The target is the major tail protein of a TP901-1 family phage, from Brevundimonas; the sequence used may be just one domain of it. The binding site takes in a helical stretch, a strand and neighbouring loops. The binder was a three-helix minibinder of 71 residues. All structures and binding outcomes here were computed, and none was measured.

Target sequence: MAAVKHTRGVKLLLKVGDGAQPEVFAQYCSINAERGITFTAGTNDVDIPDCDDPDLLAWVVREKANLSVSVTGSGTLNTPDVEDFFAWFQSPESKNCKIIVDIPAADGGVTFTGAFHLTEFSLTGNRGEKMQASVSLASDGSVTSAANT

Starting binder: SEEEKEAFREYLNDAMRIFINYLRAGDDGGSDEAADAEFDALLEKLGLDEAELIEYLNEMMRMYAELFPNQ

Here is the predicted structure of the unmutated complex.
């Protein structure tokens, strides 16, 4: 049995596209402290009774129905970012994003690419204190993966 | 109603403009008497302190998402 090797912390990088041609992806300083990504598969659930003993509790059978991705980001507010976040929040349009598992491809590093809506934007604190920002992103269409380059 | 929804949108946009201008006025240790006065007038009109206003803005943004779900 091989010895267990613990991987030290891996950074998730969140970059947001500017819609240009060619598109430039950059990080927002306000959401650079914490980032999370969640992949969700929705299912259709069916209970299947036991054919031999119908008095037994049914076992659930699940079929996948849809896929979605959510992303969270938070950190100390960078004042110029507020206008961009508010505009994205109000916009009917999603923005292209890259979520990067920032390690080499040889070690399993990947980049997830997709369009996201900013669905939640919140602020805490005062101007005289370190103000915190938090955003929630929801995928709009497919999210693809590729090995880091 | 559509009239009430549009009035809410305009109110939220104006409150955010005032708040953004206030934040910018404080950047780099600067000041802007007009931006600060407008922010103070908003606080007085609502009867809120700054932390309460920020939370109120968060609540208004959440309500915006409910009123305009096709964002």
């Amino acid at each position: 049995m091989a010895a267990v090797k613990h991987t030290r912390g891996v950074k998730l990088l969140l970059k947001v596209g500017d819609g240009a041609q060619p598109e430039v992806f950059a990080q927002y300083c306000s959401i650079n402290a914490e980032r999370g990504i969640t992949f969700t598969a929705g299912t259709n659930d069916v209970d299947i009774p036991d054919c031999d003993d119908p008095d037994l509790l049914a076992w659930v059978v699940r079929e996948k129905a849809n896929l979605s991705v959510s992303v969270t980001g938070s950190g100390t507010l960078n004042t110029p970012d507020v206008e961009d976040f508010f505009a994205w929040f109000q916009s009917p349009e999603s923005k292209n994003c890259k979520i990067i598992v920032d390690i080499p491809a040889a070690d399993g590093g990947v980049t997830f690419t997709g369009a996201f809506h900013l669905t939640e934007f919140s602020l805490t604190g005062n101007r005289g204190e370190k103000m915190q920002a938090s955003v929630s992103l929801a995928s709009d269409g497919s999210v693809t993966s590729a090995a880091n380059t | 109603s559509e009239e009430e929804k549009e009035a809410f949108r305009e109110y939220l946009n104006d409150a955010m403009r005032i708040f953004i201008n206030y934040l910018r006025a404080g950047d780099d240790g600067g000041s802007d008497e007009a931006a600060d006065a407008e922010f103070d007038a908003l606080l007085e009109k609502l009867g809120l302190d700054e932390a309460e206003l920020i939370e109120y803005l968060n609540e208004m943004m959440r309500m915006y998402a409910e009123l305009f779900p096709n964002q």

Each trial edited the template, meaning the best design so far, and was compared with it. Every edit was made in the binder.

Trial 1 was G26W, in helix 1, where the glycine only grazed target R127. Predicted binding held steady, and the template was kept. The tryptophan found no stable partner. Binder I54 gained a contact with target M131, but R127 lost its backbone hydrogen bond with binder Y22 and its salt bridge with binder D36.

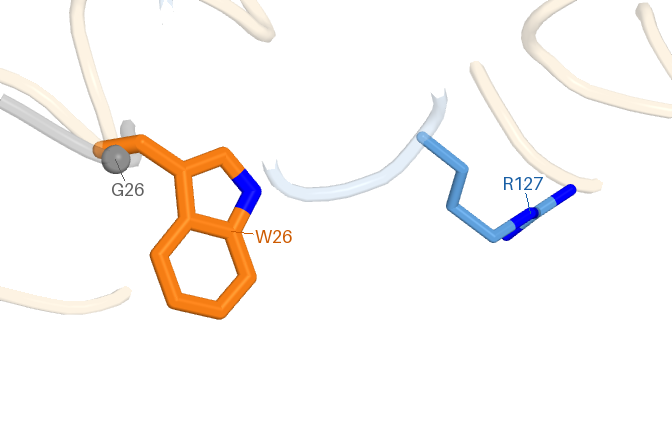
G26W beside target R127, with the old side chain in gray, the new one in orange and target residues in blue. In every panel, a dashed line is a polar contact in that particular model; the text follows the consensus of the predictions, so the two can differ.

Trial 2 put an acid at the same spot near target R127, with G26D. The binder was expected to bind about as tightly, and the edit was dropped. Despite its complementary charge, D26 formed no lasting contact. Binder I54 again reached target M131, and Y22 again lost its backbone bond. Position 26 seemed poorly placed to engage the target.

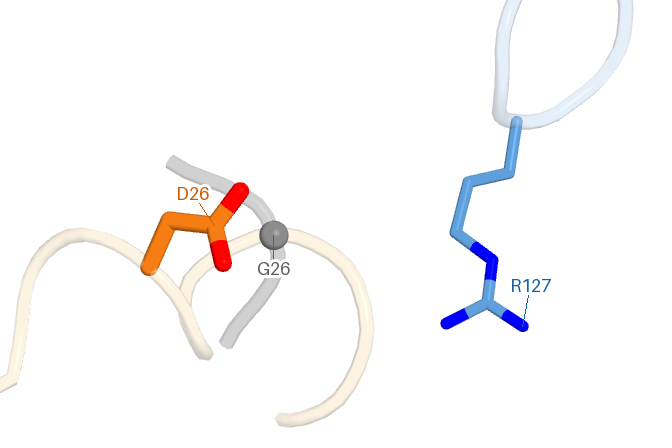
G26D beside target R127.

Trial 3, E52Q, removed a charge from a helix 3 residue with no steady target contact. This was probably a neutral change, by prediction, and was not kept. The glutamine also stayed clear of the target, while binder I54 once more picked up target M131.

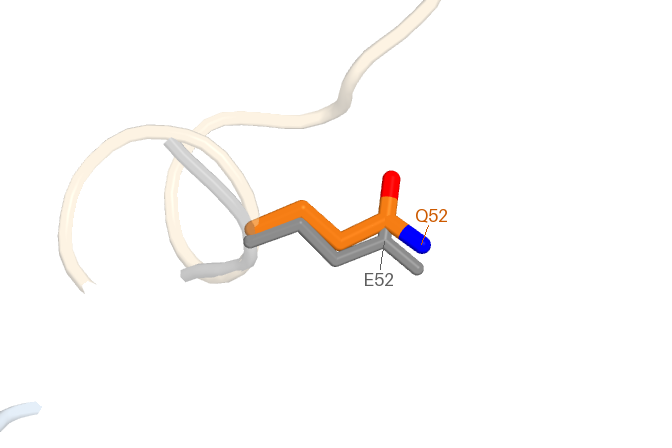
E52Q, with no target residue near enough to draw.

Trial 4 combined L23N and D27Y in helix 1 with A51L and I54H in helix 3. L23 and D27 had rested against target T79, D27 also hydrogen-bonding to it. I54 had lain against target L123 and N126, and A51 had no steady partner. Modelled binding stayed about level, so the template stood.

The contacts nevertheless shifted widely. N23 hydrogen-bonded to target T79 and the backbone of the N126–E129 loop, and Y27 lay against target G128 and E129. H54 bonded to the backbone of target G125, while L51 made no stable contact. Binder F19 lost target L123, and E50 lost its packing against target N126. The new polar contacts may simply have offset what was given up.

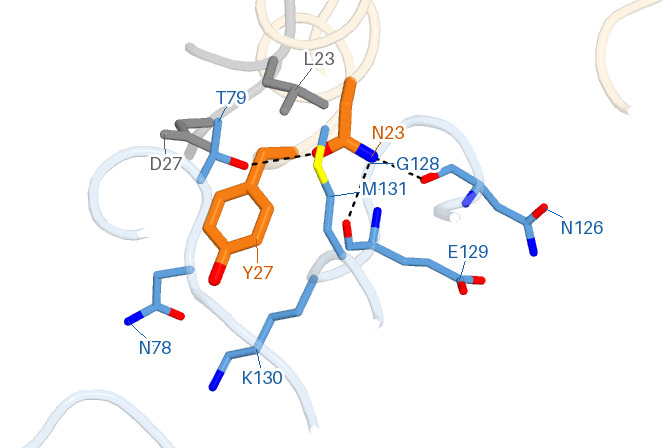
L23N and D27Y among target T79, N126, G128, E129 and M131.

Trial 5 was D36N, in helix 2, where the aspartate formed a salt bridge with target R127. With D36N, the binder was expected to bind more tightly, and it became the template. N36 held R127 through a hydrogen bond instead. Binder I54 gained target M131, but that had also happened in neutral trials. A neutral amide may have kept the link at a lower cost in shedding water.

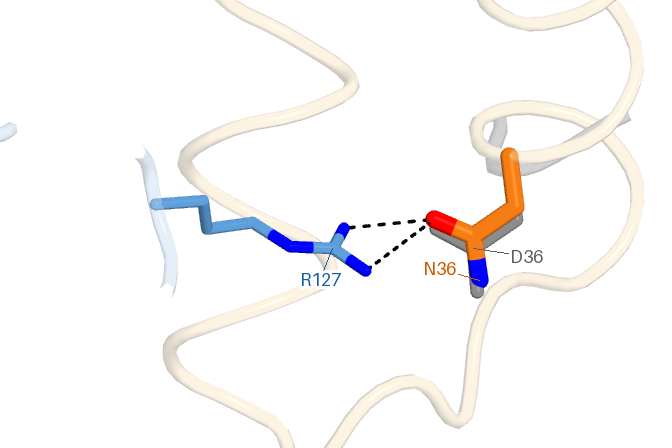
D36N beside target R127.

Trial 6, R24K, changed the helix 1 residue that paired with target E83. The prediction pointed to a neutral change, and the template was retained. Lysine made the same salt bridge, suggesting that either positive side chain could serve.

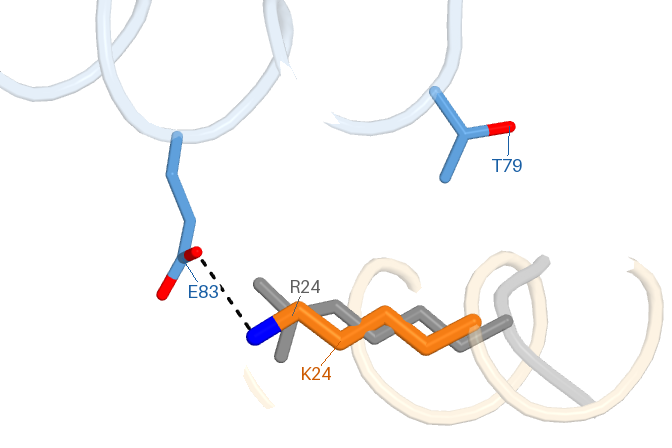
R24K with target T79 and E83.

Trial 7 combined S1G, R9K, R24K and Y64D. S1, at the chain's start, had no steady contact, R9 in helix 1 brushed target Q90, and R24 paired with target E83. Y64 in helix 3 lay against target F89 and Q90. Predicted binding improved, and all four edits were carried forward.

G1, K9 and K24 behaved like their predecessors. D64 still touched target F89, and binder Q71 now rested against Q90. The smaller residue at 64 may have made room for the binder's tail, but the gain could not be assigned to one edit.

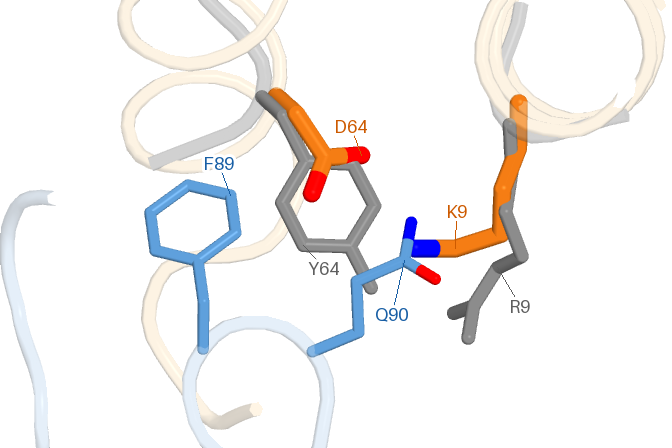
Y64D and R9K with target F89 and Q90.

Trial 8 applied E52Q to the new template, where E52 still had no steady partner. The binder was expected to bind just as tightly, and the edit was left out. Q52 made no lasting contact either, which probably explained why its charge mattered little.

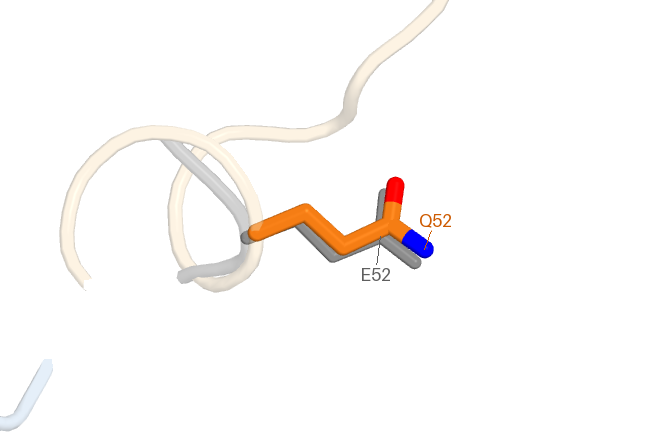
E52Q, with no target residue in drawing range.

Trial 9 paired K9R, at the residue skimming target Q90, with A65V, where the helix 3 alanine sat against target F89. The model indicated a probably worse binder, and both edits were discarded. R9 and V65 kept the same partners, so the contacts did not explain the decline. Branched valine may have crowded F89 or suited the helix less well, though reverting position 9 could also have contributed.

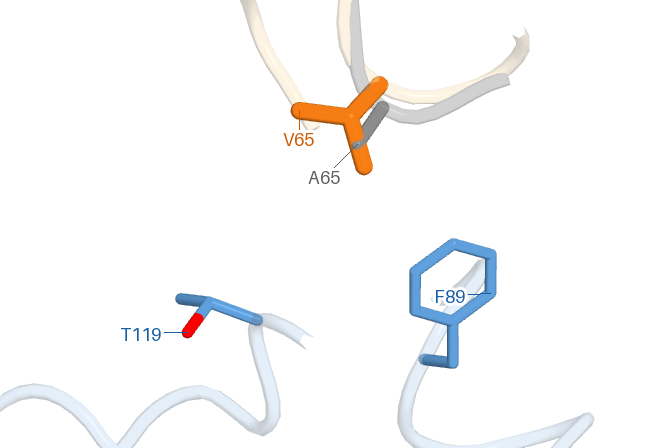
A65V with target F89 and T119.

Trial 10 combined F19N and A51V. F19 in helix 1 had packed against target L123 and M131, while A51 in helix 3 just reached target G125. Computed binding improved, and this design became the template.

N19 only grazed L123, but binder L23 now lay against target R127 and M131, and V51 met target N126. Removing the ring may have let the target loop settle against L23, with valine supporting it from helix 3. Neither edit was tested alone.

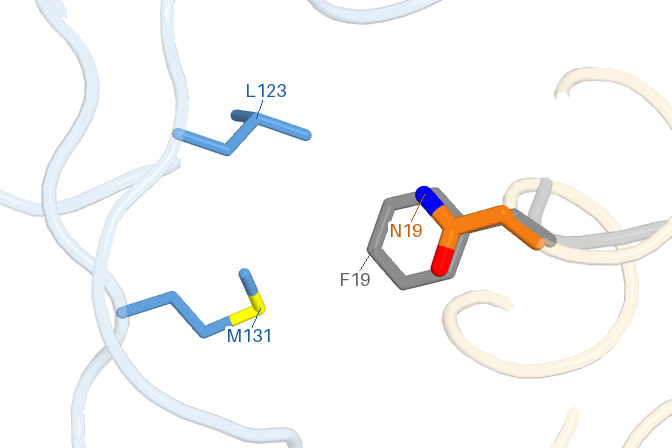
F19N with target L123 and M131.

Trial 11 made L12V and A25I in helix 1, and M61A and R62Q in helix 3. L12 had touched target F86, A25 had skimmed target R127, and R62 had no steady partner. M61 had nestled against target F86, F89 and F121. The binder was expected to bind far less tightly, and the edits were rejected. No reliable bound arrangement emerged. Shortening L12 and M61 plausibly left the aromatic patch poorly covered, though the four effects could not be separated.

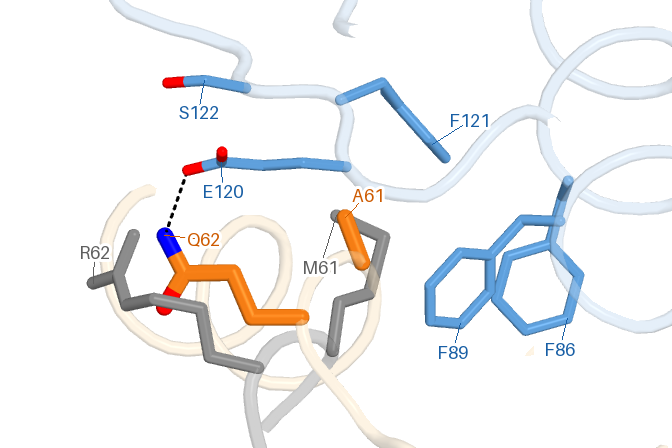
M61A and R62Q near target F86, F89, F121 and S122.

Trial 12, N21D, added a charge at a helix 1 position with no stable target contact. It was modelled as probably neutral and was not adopted. D21 also found no partner, so the charge apparently had little to act on.

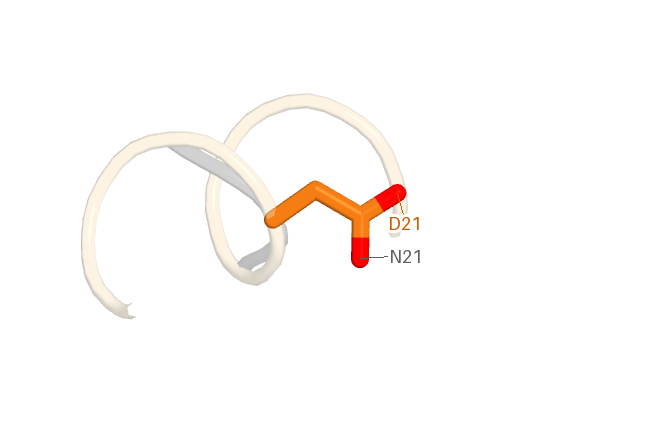
N21D, with no target residue close enough to show.

Trial 13 combined D27N, E50Q, I54S and M61G. D27 had hydrogen-bonded to target T79. E50, in helix 3, had touched target N126 and bonded to the backbone of R127. I54 had covered target L123 and M131, and M61 the three phenylalanines. Predicted binding deteriorated sharply, and the template was kept. The complex could not be modelled with confidence. Serine and glycine removed much of helix 3's nonpolar surface, a likely cause, although the two lost charges might also have mattered.

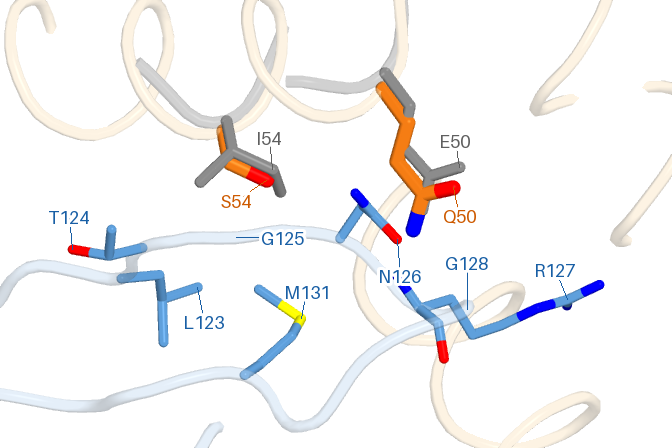
E50Q and I54S, overlaid on the template's pose, with target L123, N126, R127 and M131.

Trial 14 was F8A, early in helix 1, where the phenylalanine had no steady target contact. With F8A, the binder was expected to bind more tightly, and the edit was carried forward. A8 made no stable contact either, so the interface offered no explanation. Alanine favors helices and may have helped through the binder's own fold.

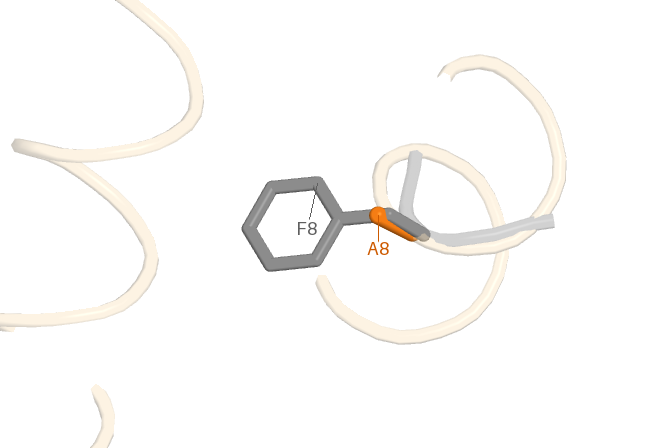
F8A, with no target residue near enough to draw.

Trial 15 made L12F, M61L, D64N and N70H. L12 and M61 had shared target F86, with M61 also against F89 and F121. D64 by then hydrogen-bonded to target Q90, and N70 in the tail brushed target P92. The prediction was for a probably much worse binder, and nothing was kept. The binder's placement became uncertain. Both substitutions at the aromatic patch were nonpolar, hinting that shape mattered too, but no edit was isolated.

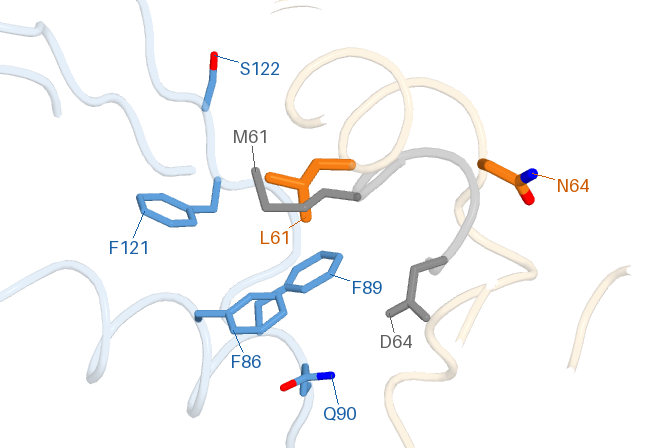
M61L and D64N with target F86, F89, Q90 and F121.

Trial 16, D28E, lengthened a helix 1 acid that had no lasting target contact. Computed binding held steady, and the template stayed. Even with its extra reach, E28 gained no stable partner.

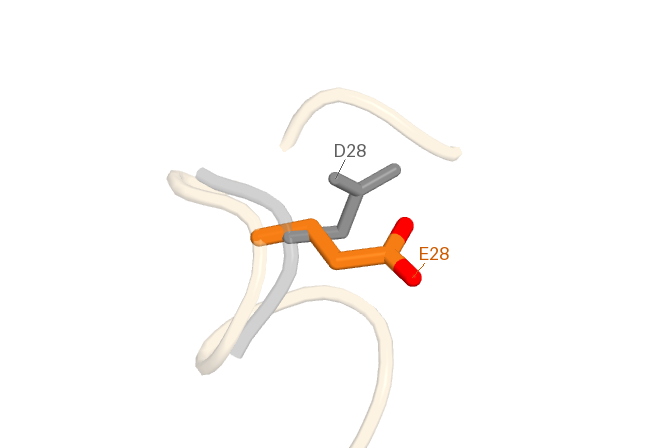
D28E, with no target residue in drawing range.

Trial 17 combined K24Q, G30A, N36G and I54T. K24 had paired with target E83, N36 had bonded to target R127, and I54 had rested on target L123 and M131. G30, in a loop, had no steady contact. The binder was expected to bind much less tightly, and the set was dropped. No dependable complex was predicted. Losing the charge at 24, the amide at 36 and nonpolar bulk at 54 may have weakened several anchors at once.

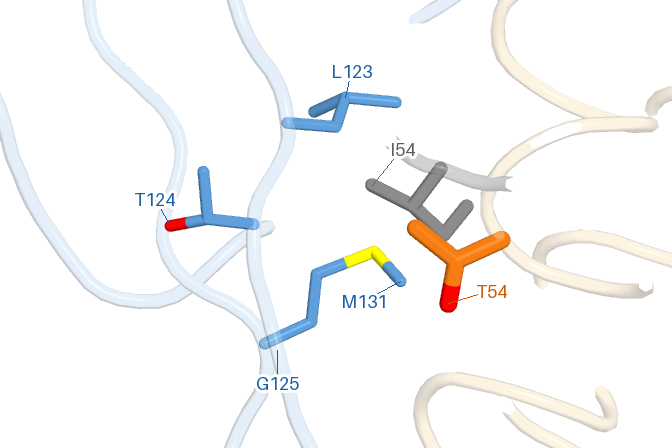
I54T with target L123, T124, G125 and M131.

Trial 18 tried N21D on the current template, where N21 still lacked a steady partner. The modelled change was again probably neutral and was not kept. D21 likewise stayed out of the interface.

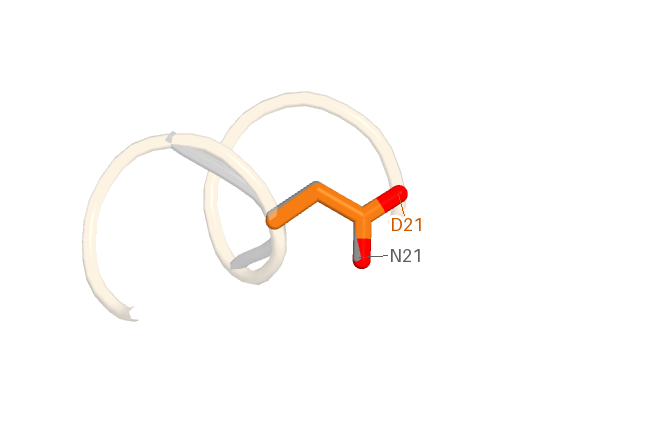
N21D, with no target residue close enough to show.

Trial 19 was M61Q, at the methionine lying against target F86, F89 and F121. Predicted binding fell steeply, and the edit was rejected. This single edit was enough to leave no trustworthy bound structure. Glutamine is about as long as methionine, but its polar amide was probably a poor match for the aromatic rings. Together with the alanine, glycine and leucine variants, this suggested a need for a long, flexible, nonpolar side chain.

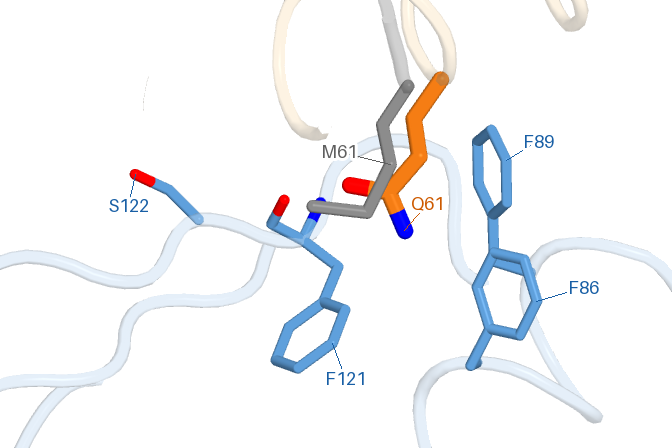
M61Q with target F86, F89, F121 and S122.

The best design was the one from trial 14, carrying S1G, F8A, R9K, F19N, R24K, D36N, A51V and Y64D. It was predicted to bind far better than the start, with a confidently modelled interface.

Final binder: GEEEKEAAKEYLNDAMRININYLKAGDDGGSDEAANAEFDALLEKLGLDEVELIEYLNEMMRMDAELFPNQ

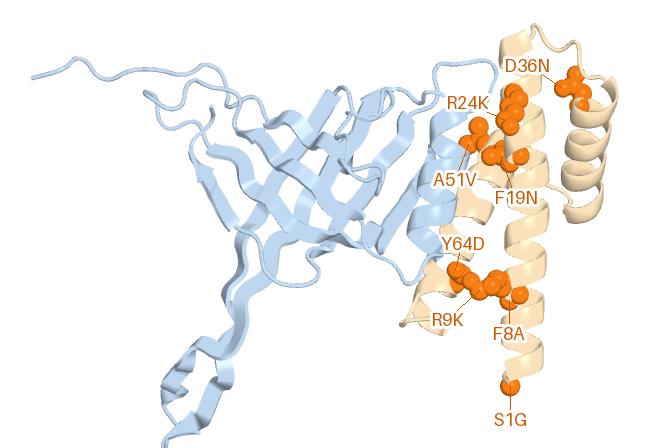
The final complex, with the target in pale blue, the binder in pale orange and side chains that differ from the start as orange spheres.

The predictions most clearly favored methionine at binder position 61, against target F86, F89 and F121. Binder L12 and M16 also covered F86, and a small A65 met F89. Nearby, binder I54 and L23 supplied nonpolar packing against target M131, with I54 also on L123, while binder V51 touched target N126. The aromatic ring at 19 proved dispensable alongside V51.

Among the polar contacts, the predictions favored asparagine over aspartate at 36 for target R127, and accepted lysine or arginine at 24 for target E83. The best design also kept hydrogen bonds from binder D27 to target T79, from N13 and D64 to target Q90, and from E50 and N58 to the target backbone at R127 and L123. Away from the interface, alanine was favored over phenylalanine at 8, while edits at 21, 26, 28 and 52 made little difference.

The predictions argued above all against replacing M61. Serine or threonine at 54 and valine at 65 also warranted caution, though each was tested only alongside other edits.